# Minibinder mutations against a Streptomyces Imm50 family immunity protein

Target sequence: MPADIALALQPANPQQLTDLYGHFPRYDRLRIRSVNASPYGPTLTLRIDLPEFPAEPPEEWAAAECDTLQCHFQFQAVENLALSRWEPPAEARFNAWSVSRLATEVRVMGTGIALSFQTHPQFLIRHISACRAAADEPEHHHLSRLDTKLHGTSEPATTTETFYAR

Starting binder, 73 residues: RAAITARYDAARNEVTVRFTRPVPADLDFRFEPATPDRDGATVGLLLDGLDEPVEVDVPPDGEVEIDPEELRR

Modelled complex:
């Protein structure tokens, strides 16, 4: 992953992903599942699939034959939000560069997405889960052990599409 | 006081959604660009508390203001 992206934009809470991967996974390429904007912050939340699955996954995930790790990236203090081309799920290159000490420009660009915004240099990772990607049916998501402790073993509410059933 | 604007660039067949001030409610959004059978593009907004998207049409090379409070019924 380009070092300039990591310098411009860092997770505030990297530990859950670092524990799963043995290092923090790359985020310069992502599959974008949904985009949610909120006035509280204001924030922008991307539900995303990471480009790689953990090499040593939890036993439950391995037994369920999970191949995809999904989470939310929640960005804070979002300004200048613009979204063009939106055909989810969308494969995208994720680029970031510093505008000032407290502001980072983000561009998420692919065939099915063109998204830009300015944000605080730190983002939050939420709602980590694993699934087996299936073309013909709704995905079933398995929560992380921390999220299982907080939410039980059922599918997380955040895996349901908020626009048009998929 | 619209929180959202949507602009359709017909030459590029692109809709750009911009947030002009803090949005008063949580929104999920999606948009569908124009097709040969349709002159403009459609922005679908899922407002907090509704089960289905509210769809707003954006004319070619046009810009519309979207007020989430007015879209709720």
């Amino acid at each position: 992953m380009p070092a300039d992206i990591a310098l411009a934009l860092q997770p505030a809470n990297p530990q859950q992903l670092t524990d799963l991967y043995g290092h923090f996974p790359r985020y310069d390429r992502l599959r974008i599942r949904s985009v949610n904007a909120s006035p509280y912050g204001p924030t922008l939340t991307l539900r995303i699939d990471l480009p790689e699955f953990p090499a040593e996954p939890p036993e439950e995930w391995a037994a369920a034959e999970c191949d995809t790790l999904q989470c939310h990236f929640q960005f804070q203090a979002v300004e200048n939000l613009a979204l063009s081309r939106w055909e989810p799920p969308a494969e995208a290159r994720f680029n970031a560069w510093s505008v000032s000490r407290l502001a980072t420009e983000v561009r998420v660009m692919g065939t099915g997405i063109a998204l830009s915004f300015q944000t605080h240099p730190q983002f939050l990772i939420r709602h980590i889960s694993a699934c087996r990607a299936a073309a013909d049916e709704p995905e079933h998501h398995h929560l992380s052990r921390l999220d299982t402790k907080l939410h039980g073993t059922s599918e997380p509410a955040t895996t349901t599409e908020t626009f048009y059933a998929r | 006081r619209a929180a959202i604007t949507a602009r359709y660039d017909a030459a590029r067949n692109e809709v750009t959604v911009r947030f002009t001030r803090p949005v008063p409610a949580d929104l999920d959004f999606r948009f569908e660009p124009a097709t040969p059978d349709r002159d403009g593009a459609t922005v679908g907004l899922l407002l907090d508390g509704l089960d289905e998207p509210v769809e707003v049409d954006v004319p070619p090379d046009g810009e519309v203001e979207i007020d989430p409070e007015e879209l709720r019924r």

The site on this Imm50 family protein comprised two strands and their adjoining loops, around target Val35 to Pro39 and Leu81 to Pro88. Binder strand 2 paired its backbone with target Leu83, strand 3 laid phenylalanines against target Val35, Leu83 and Trp86, and the loop between them reached target Asn36 to Pro39.

All structures were computed, and every verdict on binding was a prediction from a modelled interface, not a measurement. Each mutant was made from the best design so far, the incumbent, and compared with it.

## Ala25Leu and Asp26Arg

In the binder loop, Ala25 grazed target Pro39 and Asp26 hydrogen-bonded to target Ser38. The predicted effect of Ala25Leu with Asp26Arg was unfavorable for binding, and the starting design stayed. The mutant could not be placed reliably. Added bulk or the reversed charge may have been responsible.

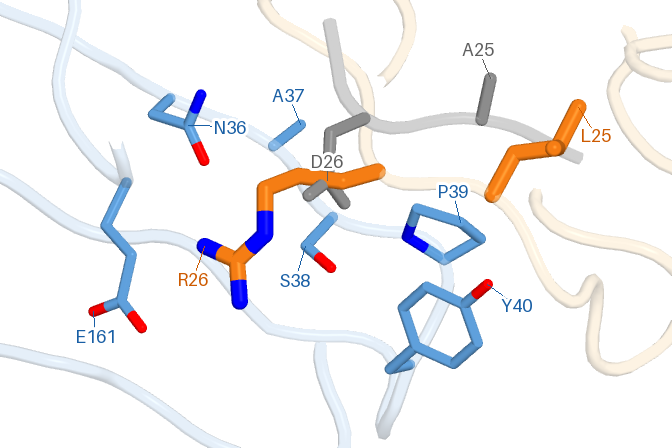
Asp26Arg and Ala25Leu, with old side chains gray, new ones orange, and target residues including Ser38, Pro39 and Tyr40 blue. These views use one predicted model apiece and draw its polar contacts as dashes; the text follows the consensus of the predictions, so the two can differ.

## Phe31Leu

Phe31, on binder strand 3, rested against target Leu83 and Trp86. With Phe31Leu in place, the binder roughly matched the incumbent in predicted binding, and the mutation was not kept. Leucine retained both contacts and added target Ser84, suggesting that this patch accepted a hydrophobic side chain without a ring.

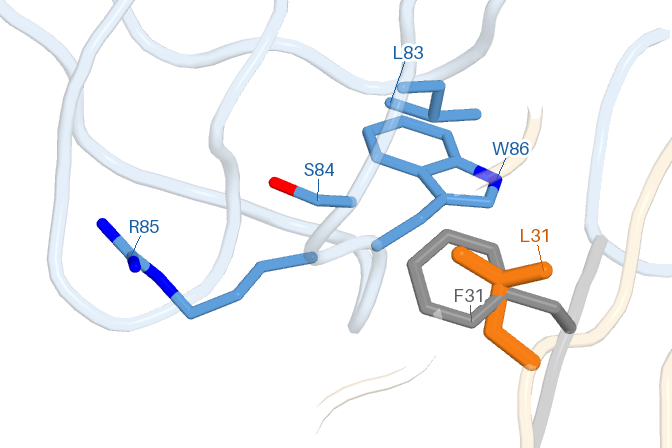
Phe31Leu beside target Leu83, Ser84, Arg85 and Trp86.

## Ala25Thr and Arg30Glu

Binder Ala25 lightly touched target Pro39, while Arg30 on strand 3 lay against target Pro88. Put simply, Ala25Thr with Arg30Glu was predicted to make the binder stick more tightly, and this mutant became the incumbent.

In a shifted pose, Thr25 settled onto target Pro39, and Glu30 met target Ser34 and Asn36 and formed a salt bridge with target Arg166. Binder Asp28 gained a hydrogen bond to target Ser38, and binder Phe29 left target Leu83 and paired its backbone with target Ala37. Charge complementarity and fuller loop packing could both have helped.

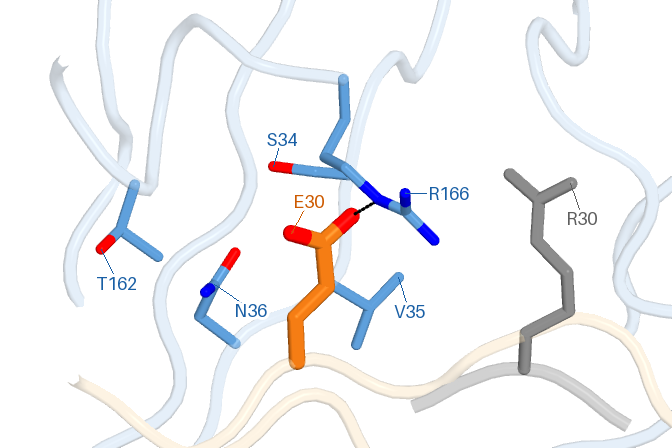
Arg30Glu near target Ser34, Asn36 and Arg166, with the old binder laid onto the new pose.

## Glu14Gln and Asp28Asn

Glu14 on binder strand 2 hydrogen-bonded to target Ser84 and touched Arg85; binder loop residue Asp28 bonded to target Ser38. The computed effect of turning both acids into amides was strongly unfavorable, and the pair was dropped. No dependable pose emerged. Since size hardly changed, charge or hydrogen-bond acceptance probably mattered at one or both positions.

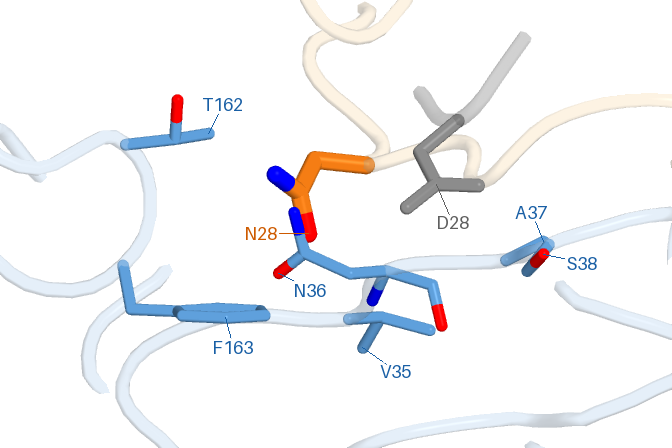
Asp28Asn near target Asn36, Ala37 and Ser38, with the mutant laid onto the earlier pose.

## Pro22Thr and Glu32Asp

In the binder's loops, Pro22 contacted target Pro42 and Glu32 formed a salt bridge with target Arg166. With Pro22Thr and Glu32Asp in place, the binder was predicted to fall far short of the incumbent. Its placement was uncertain. Losing proline's rigidity or shortening the acid might have unsettled it.

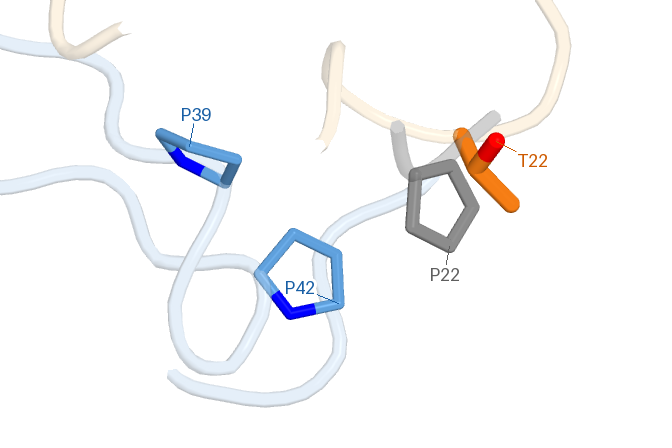
Pro22Thr beside target Pro39 and Pro42.

## Asp48Glu

Binder loop residue Asp48 had no consistent contact with the target. Asp48Glu was predicted to make the binder stick less tightly and was discarded. Glutamate found no steady partner either, yet binder Glu14 lost its hydrogen bond to target Ser84, and binder Glu30 lost contact with target Asn36. The contacts did not explain how the change spread.

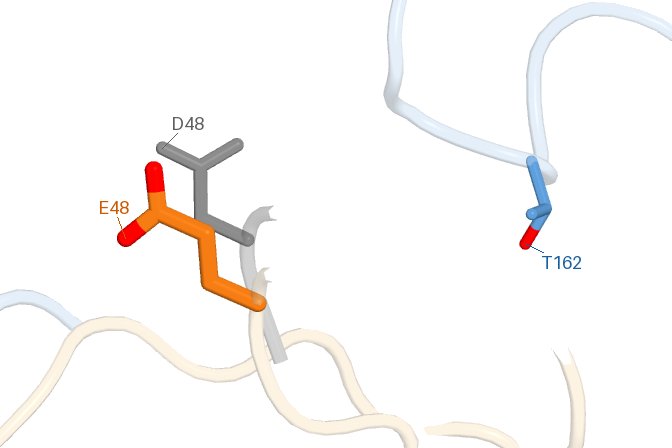
Asp48Glu with target Thr162.

## Arg18Tyr and Val23Ala

Arg18 on binder strand 2 leaned on target Ala82, and Val23 in the following loop brushed target Pro39 and Tyr40. The predicted effect of Arg18Tyr with Val23Ala was highly unfavorable, so the incumbent stood. Without a trustworthy pose, the cost of replacing a flexible cation could not be separated from that of trimming the valine.

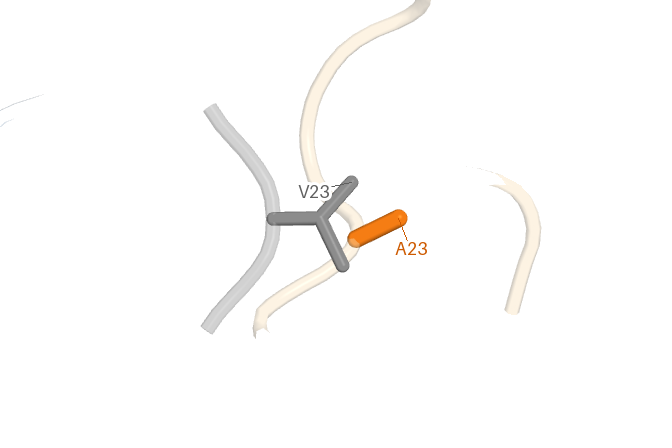
Val23Ala, with no target residue close enough to be drawn.

## Glu30Val and Leu46Glu

Binder Glu30 touched target Ser34 and Asn36 and paired with target Arg166, which Leu46 on binder strand 5 also contacted. With Glu30Val and Leu46Glu in place, the binder greatly underperformed the incumbent in the prediction. No clear binding arrangement was found. An acid at position 46 apparently could not stand in for Glu30, and may itself have disturbed the binder's packing.

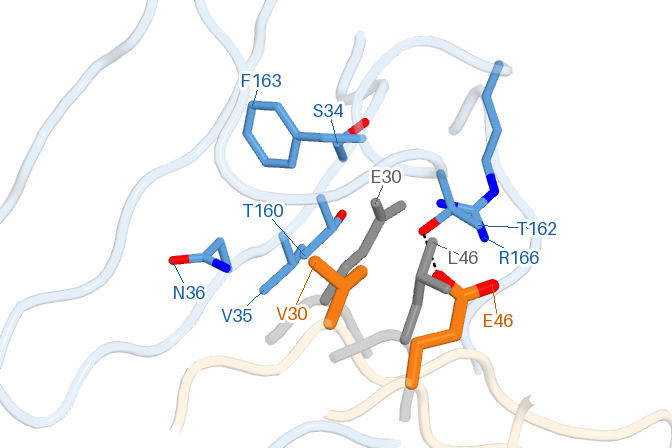
Glu30Val and Leu46Glu near target Ser34, Asn36, Thr162 and Arg166.

## Val23Asp and Asp28Gln

Binder Val23 skimmed target Pro39 and Tyr40, and binder Asp28 hydrogen-bonded to target Ser38. Together, Val23Asp and Asp28Gln were predicted to loosen binding, and neither was kept. Asp23 remained peripheral, while Gln28 touched target Ser38 without the hydrogen bond.

Binder Phe19 gained contact with target Ser38, but binder Glu14 and Val17 lost their hydrogen bonds to target Ser84 and Leu83, and binder Arg18 left target Ala82. This loosening of strand 2 plausibly explained the decline.

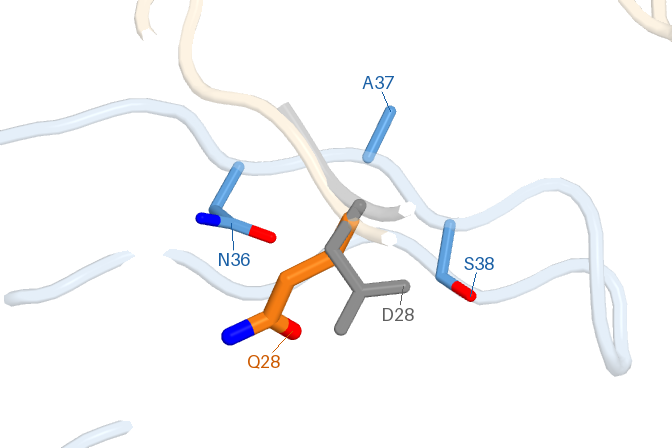
Asp28Gln beside target Asn36, Ala37 and Ser38.

## Leu27Ile and Glu32Gln

Binder loop residue Leu27 made glancing contact with target Ala37 and Pro39, while binder Glu32 formed a salt bridge with target Arg166. The predicted effect of Leu27Ile with Glu32Gln was strongly favorable, and both were carried forward.

Ile27 only grazed target Pro39, and Gln32 only grazed target Trp86. The salt bridge thus seemed dispensable, but these sparse contacts did not account for the gain, and neither mutation was tested alone.

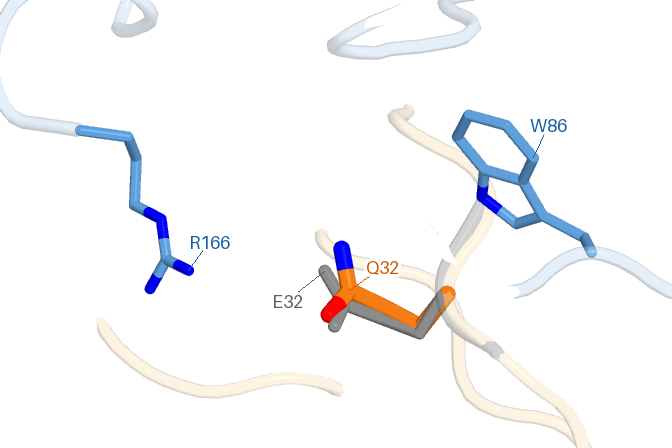
Glu32Gln with target Trp86 and Arg166.

## Glu30Asp

In the new incumbent, binder Glu30 lay against target Ser34 and Asn36. With Glu30Asp in place, predicted binding fell far below the incumbent's. Asp30 hydrogen-bonded to target Asn36 and touched Thr162 but no longer reached Ser34. Binder Phe29 gained a backbone hydrogen bond to target Asn36, while binder Pro33 came off target Trp86. With charge unchanged, glutamate's extra length probably mattered.

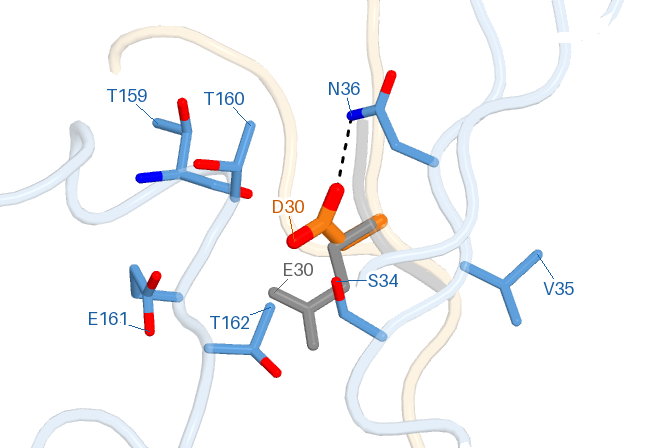
Glu30Asp near target Ser34, Asn36 and Thr162.

## Arg18His and Glu30Gln

Binder Arg18 contacted target Ala82, and binder Glu30 contacted target Ser34 and Asn36. Put simply, Arg18His with Glu30Gln was predicted to make the binder stick much less tightly, and both were dropped. The pose was unresolved. Glutamine preserved length, so the lost negative charge, the lost arginine or both may have been costly.

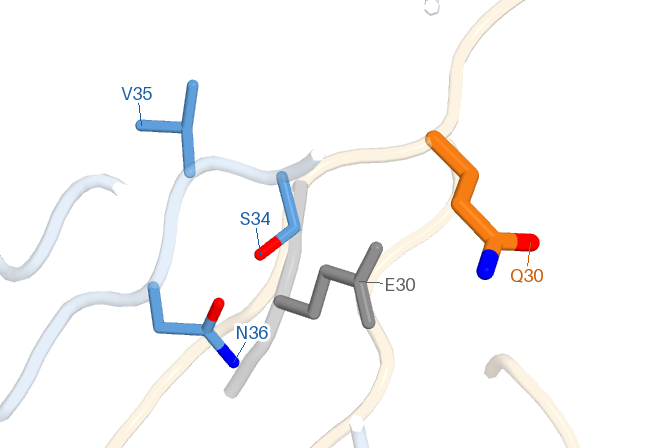
Glu30Gln beside target Ser34, Val35 and Asn36, with the mutant laid onto the earlier pose.

## Thr25Val and Pro33Met

In the binder's loops, Thr25 sat on target Pro39, and Pro33 nestled against target Trp86 and Pro88. The computed effect of Thr25Val with Pro33Met was strongly unfavorable, leaving the incumbent unchanged. Val25 scarcely reached target Ala37 and Pro39, and Met33 only brushed target Glu87.

The pose moved: binder Asp26 replaced Asp28 as the partner of target Ser38, and binder Phe19 lost its backbone bond to target Asn80. Poorer packing in both loops was a likely cause.

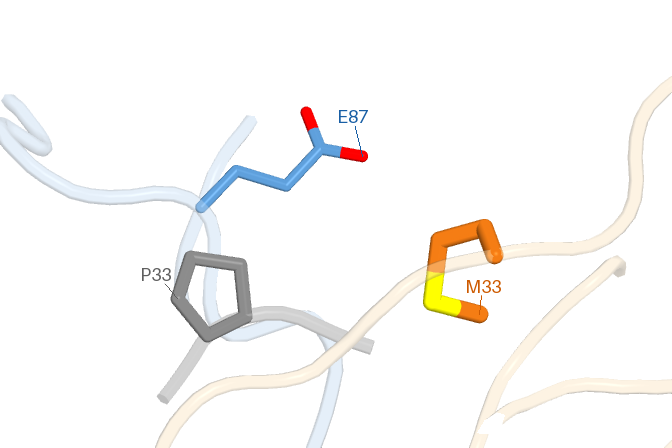
Pro33Met near target Glu87, with the old binder laid onto the new pose.

## Phe19Met

Phe19 on binder strand 2 touched target Pro39, Pro42 and Leu81, and its backbone bonded to target Asn80 and Leu81. With Phe19Met in place, the binder was predicted to trail the incumbent by a wide margin.

Met19 kept the target Leu81 interactions and reached Ala37, but the pose shifted, separating binder Val23 from target Pro39 and again passing target Ser38 from binder Asp28 to Asp26. Flexible, unbranched methionine may have located the strand less precisely.

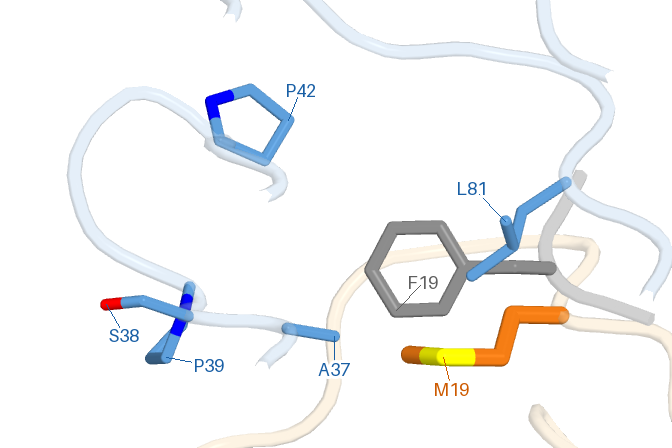
Phe19Met among target Ala37, Pro39, Pro42 and Leu81.

## Thr25Gly and Asp26Ser

Binder Thr25 rested on target Pro39, while binder Asp26 just reached target Tyr40. Thr25Gly with Asp26Ser was predicted to weaken binding greatly, and the pair was set aside. The mutant had no convincing pose. Glycine removed a packing side chain and may also have made the loop too mobile.

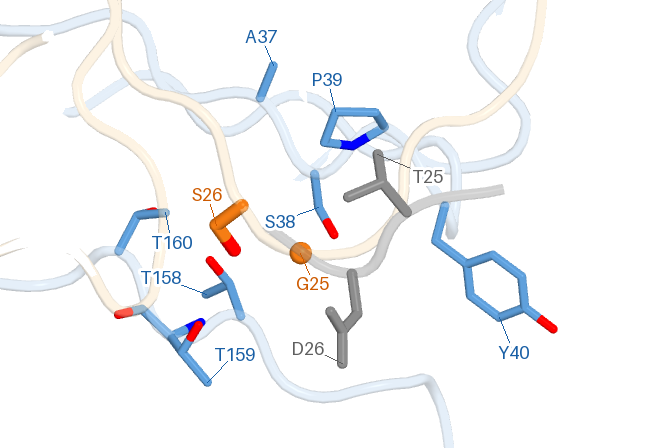
Asp26Ser and Thr25Gly near target Ser38, Pro39 and Tyr40, with the mutant laid onto the earlier pose.

## Phe19Leu

Binder Phe19 still spanned target Pro39, Pro42 and Leu81, with backbone bonds to target Asn80 and Leu81. The predicted effect of Phe19Leu was favorable for binding, and this mutant became the incumbent.

Leu19 retained only the packing and backbone bond with target Leu81, so added contacts did not explain the gain. Given the methionine result, a compact, branched shape may have suited this spot.

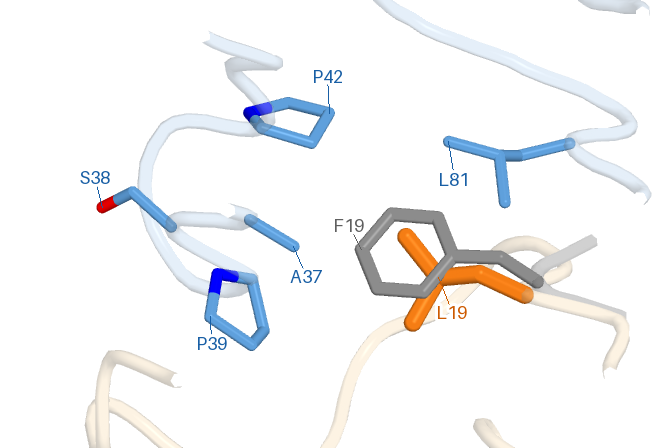
Phe19Leu among target Ala37, Pro39, Pro42 and Leu81.

## Asp26Ser

Binder Asp26 lay at the fringe of the site, grazing target Tyr40. With Asp26Ser in place, the binder approximately matched the incumbent in predicted binding and did not replace it.

Ser26 hydrogen-bonded to target Asn36 in a shifted pose. Binder Val15 and Thr16 gained hydrogen bonds to target Arg85 and Ser84, while binder Glu14 and Asp28 lost theirs to target Ser84 and Ser38. These exchanges may have cancelled. The result also pointed to glycine as the problem in the earlier pair, although that mutant still had Phe19.

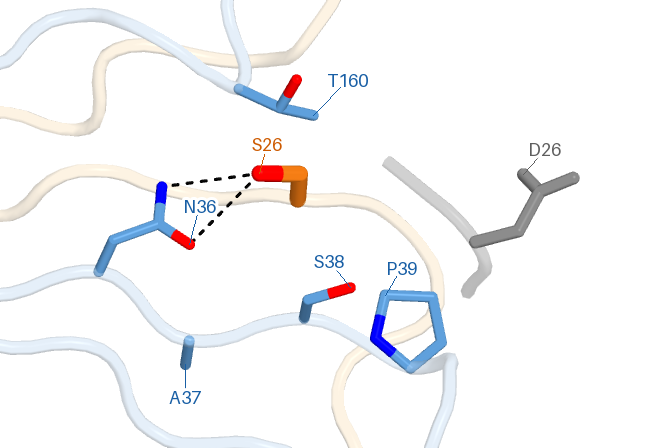
Asp26Ser near target Asn36, Ser38 and Pro39, with the old binder laid onto the new pose.

## Val15Pro

Val15 on binder strand 2 made only faint contact with target Leu83, Ser84 and Arg85. Put simply, Val15Pro was predicted to make the binder stick far less tightly, and it was not kept.

Proline made the same faint contacts, but the pose shifted, with binder Val23 leaving target Pro39 and binder Asp26 displacing Asp28 at target Ser38. Proline restricts the backbone and lacks an amide hydrogen, so it probably distorted the pairing strand.

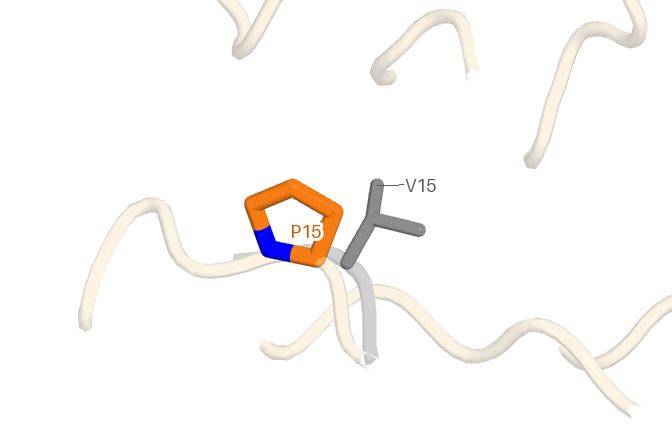
Val15Pro, with no target residue near enough to be drawn.

## The final design

The best design was the Phe19Leu mutant, which also carried Ala25Thr, Leu27Ile, Arg30Glu and Glu32Gln. Its predicted binding was far better than the starting binder's, and its interface was modelled with confidence.

Final sequence: RAAITARYDAARNEVTVRLTRPVPTDIDFEFQPATPDRDGATVGLLLDGLDEPVEVDVPPDGEVEIDPEELRR

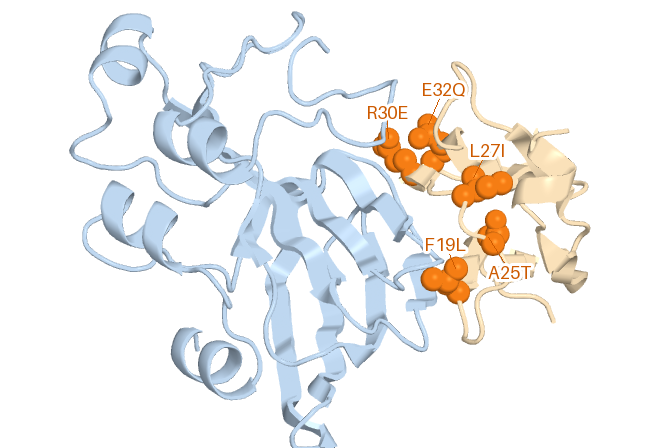
The final complex, with the target pale blue, the binder pale orange and side chains that differ from the start as orange spheres.

## What this target wanted from a binder

The predictions favored backbone pairing along both target strands: binder Val17 and Leu19 with target Leu83 and Leu81, and binder Phe29 and Phe31 with target Ala37 and Val35. At binder position 19 they preferred leucine to phenylalanine and strongly disfavored methionine. At position 31, phenylalanine and leucine fared alike in the starting design.

Among polar residues, they favored binder Glu30 reaching target Ser34 and Asn36. On evidence from paired mutations only, they also supported binder Glu14 by target Ser84 and Arg85, Arg18 by target Ala82, Asp28 by target Ser38, and Ile27 together with neutral Gln32. Compact side chains completed the packing, with binder Val23 and Thr25 on target Pro39 and binder Pro33 on target Trp86 and Pro88.

The predictions argued against proline at binder position 15, a shorter acid at 30, a longer one at 48 and probably glycine at 25. Even conservative substitutions could be costly, and a new hydrogen bond did not by itself signal better predicted binding.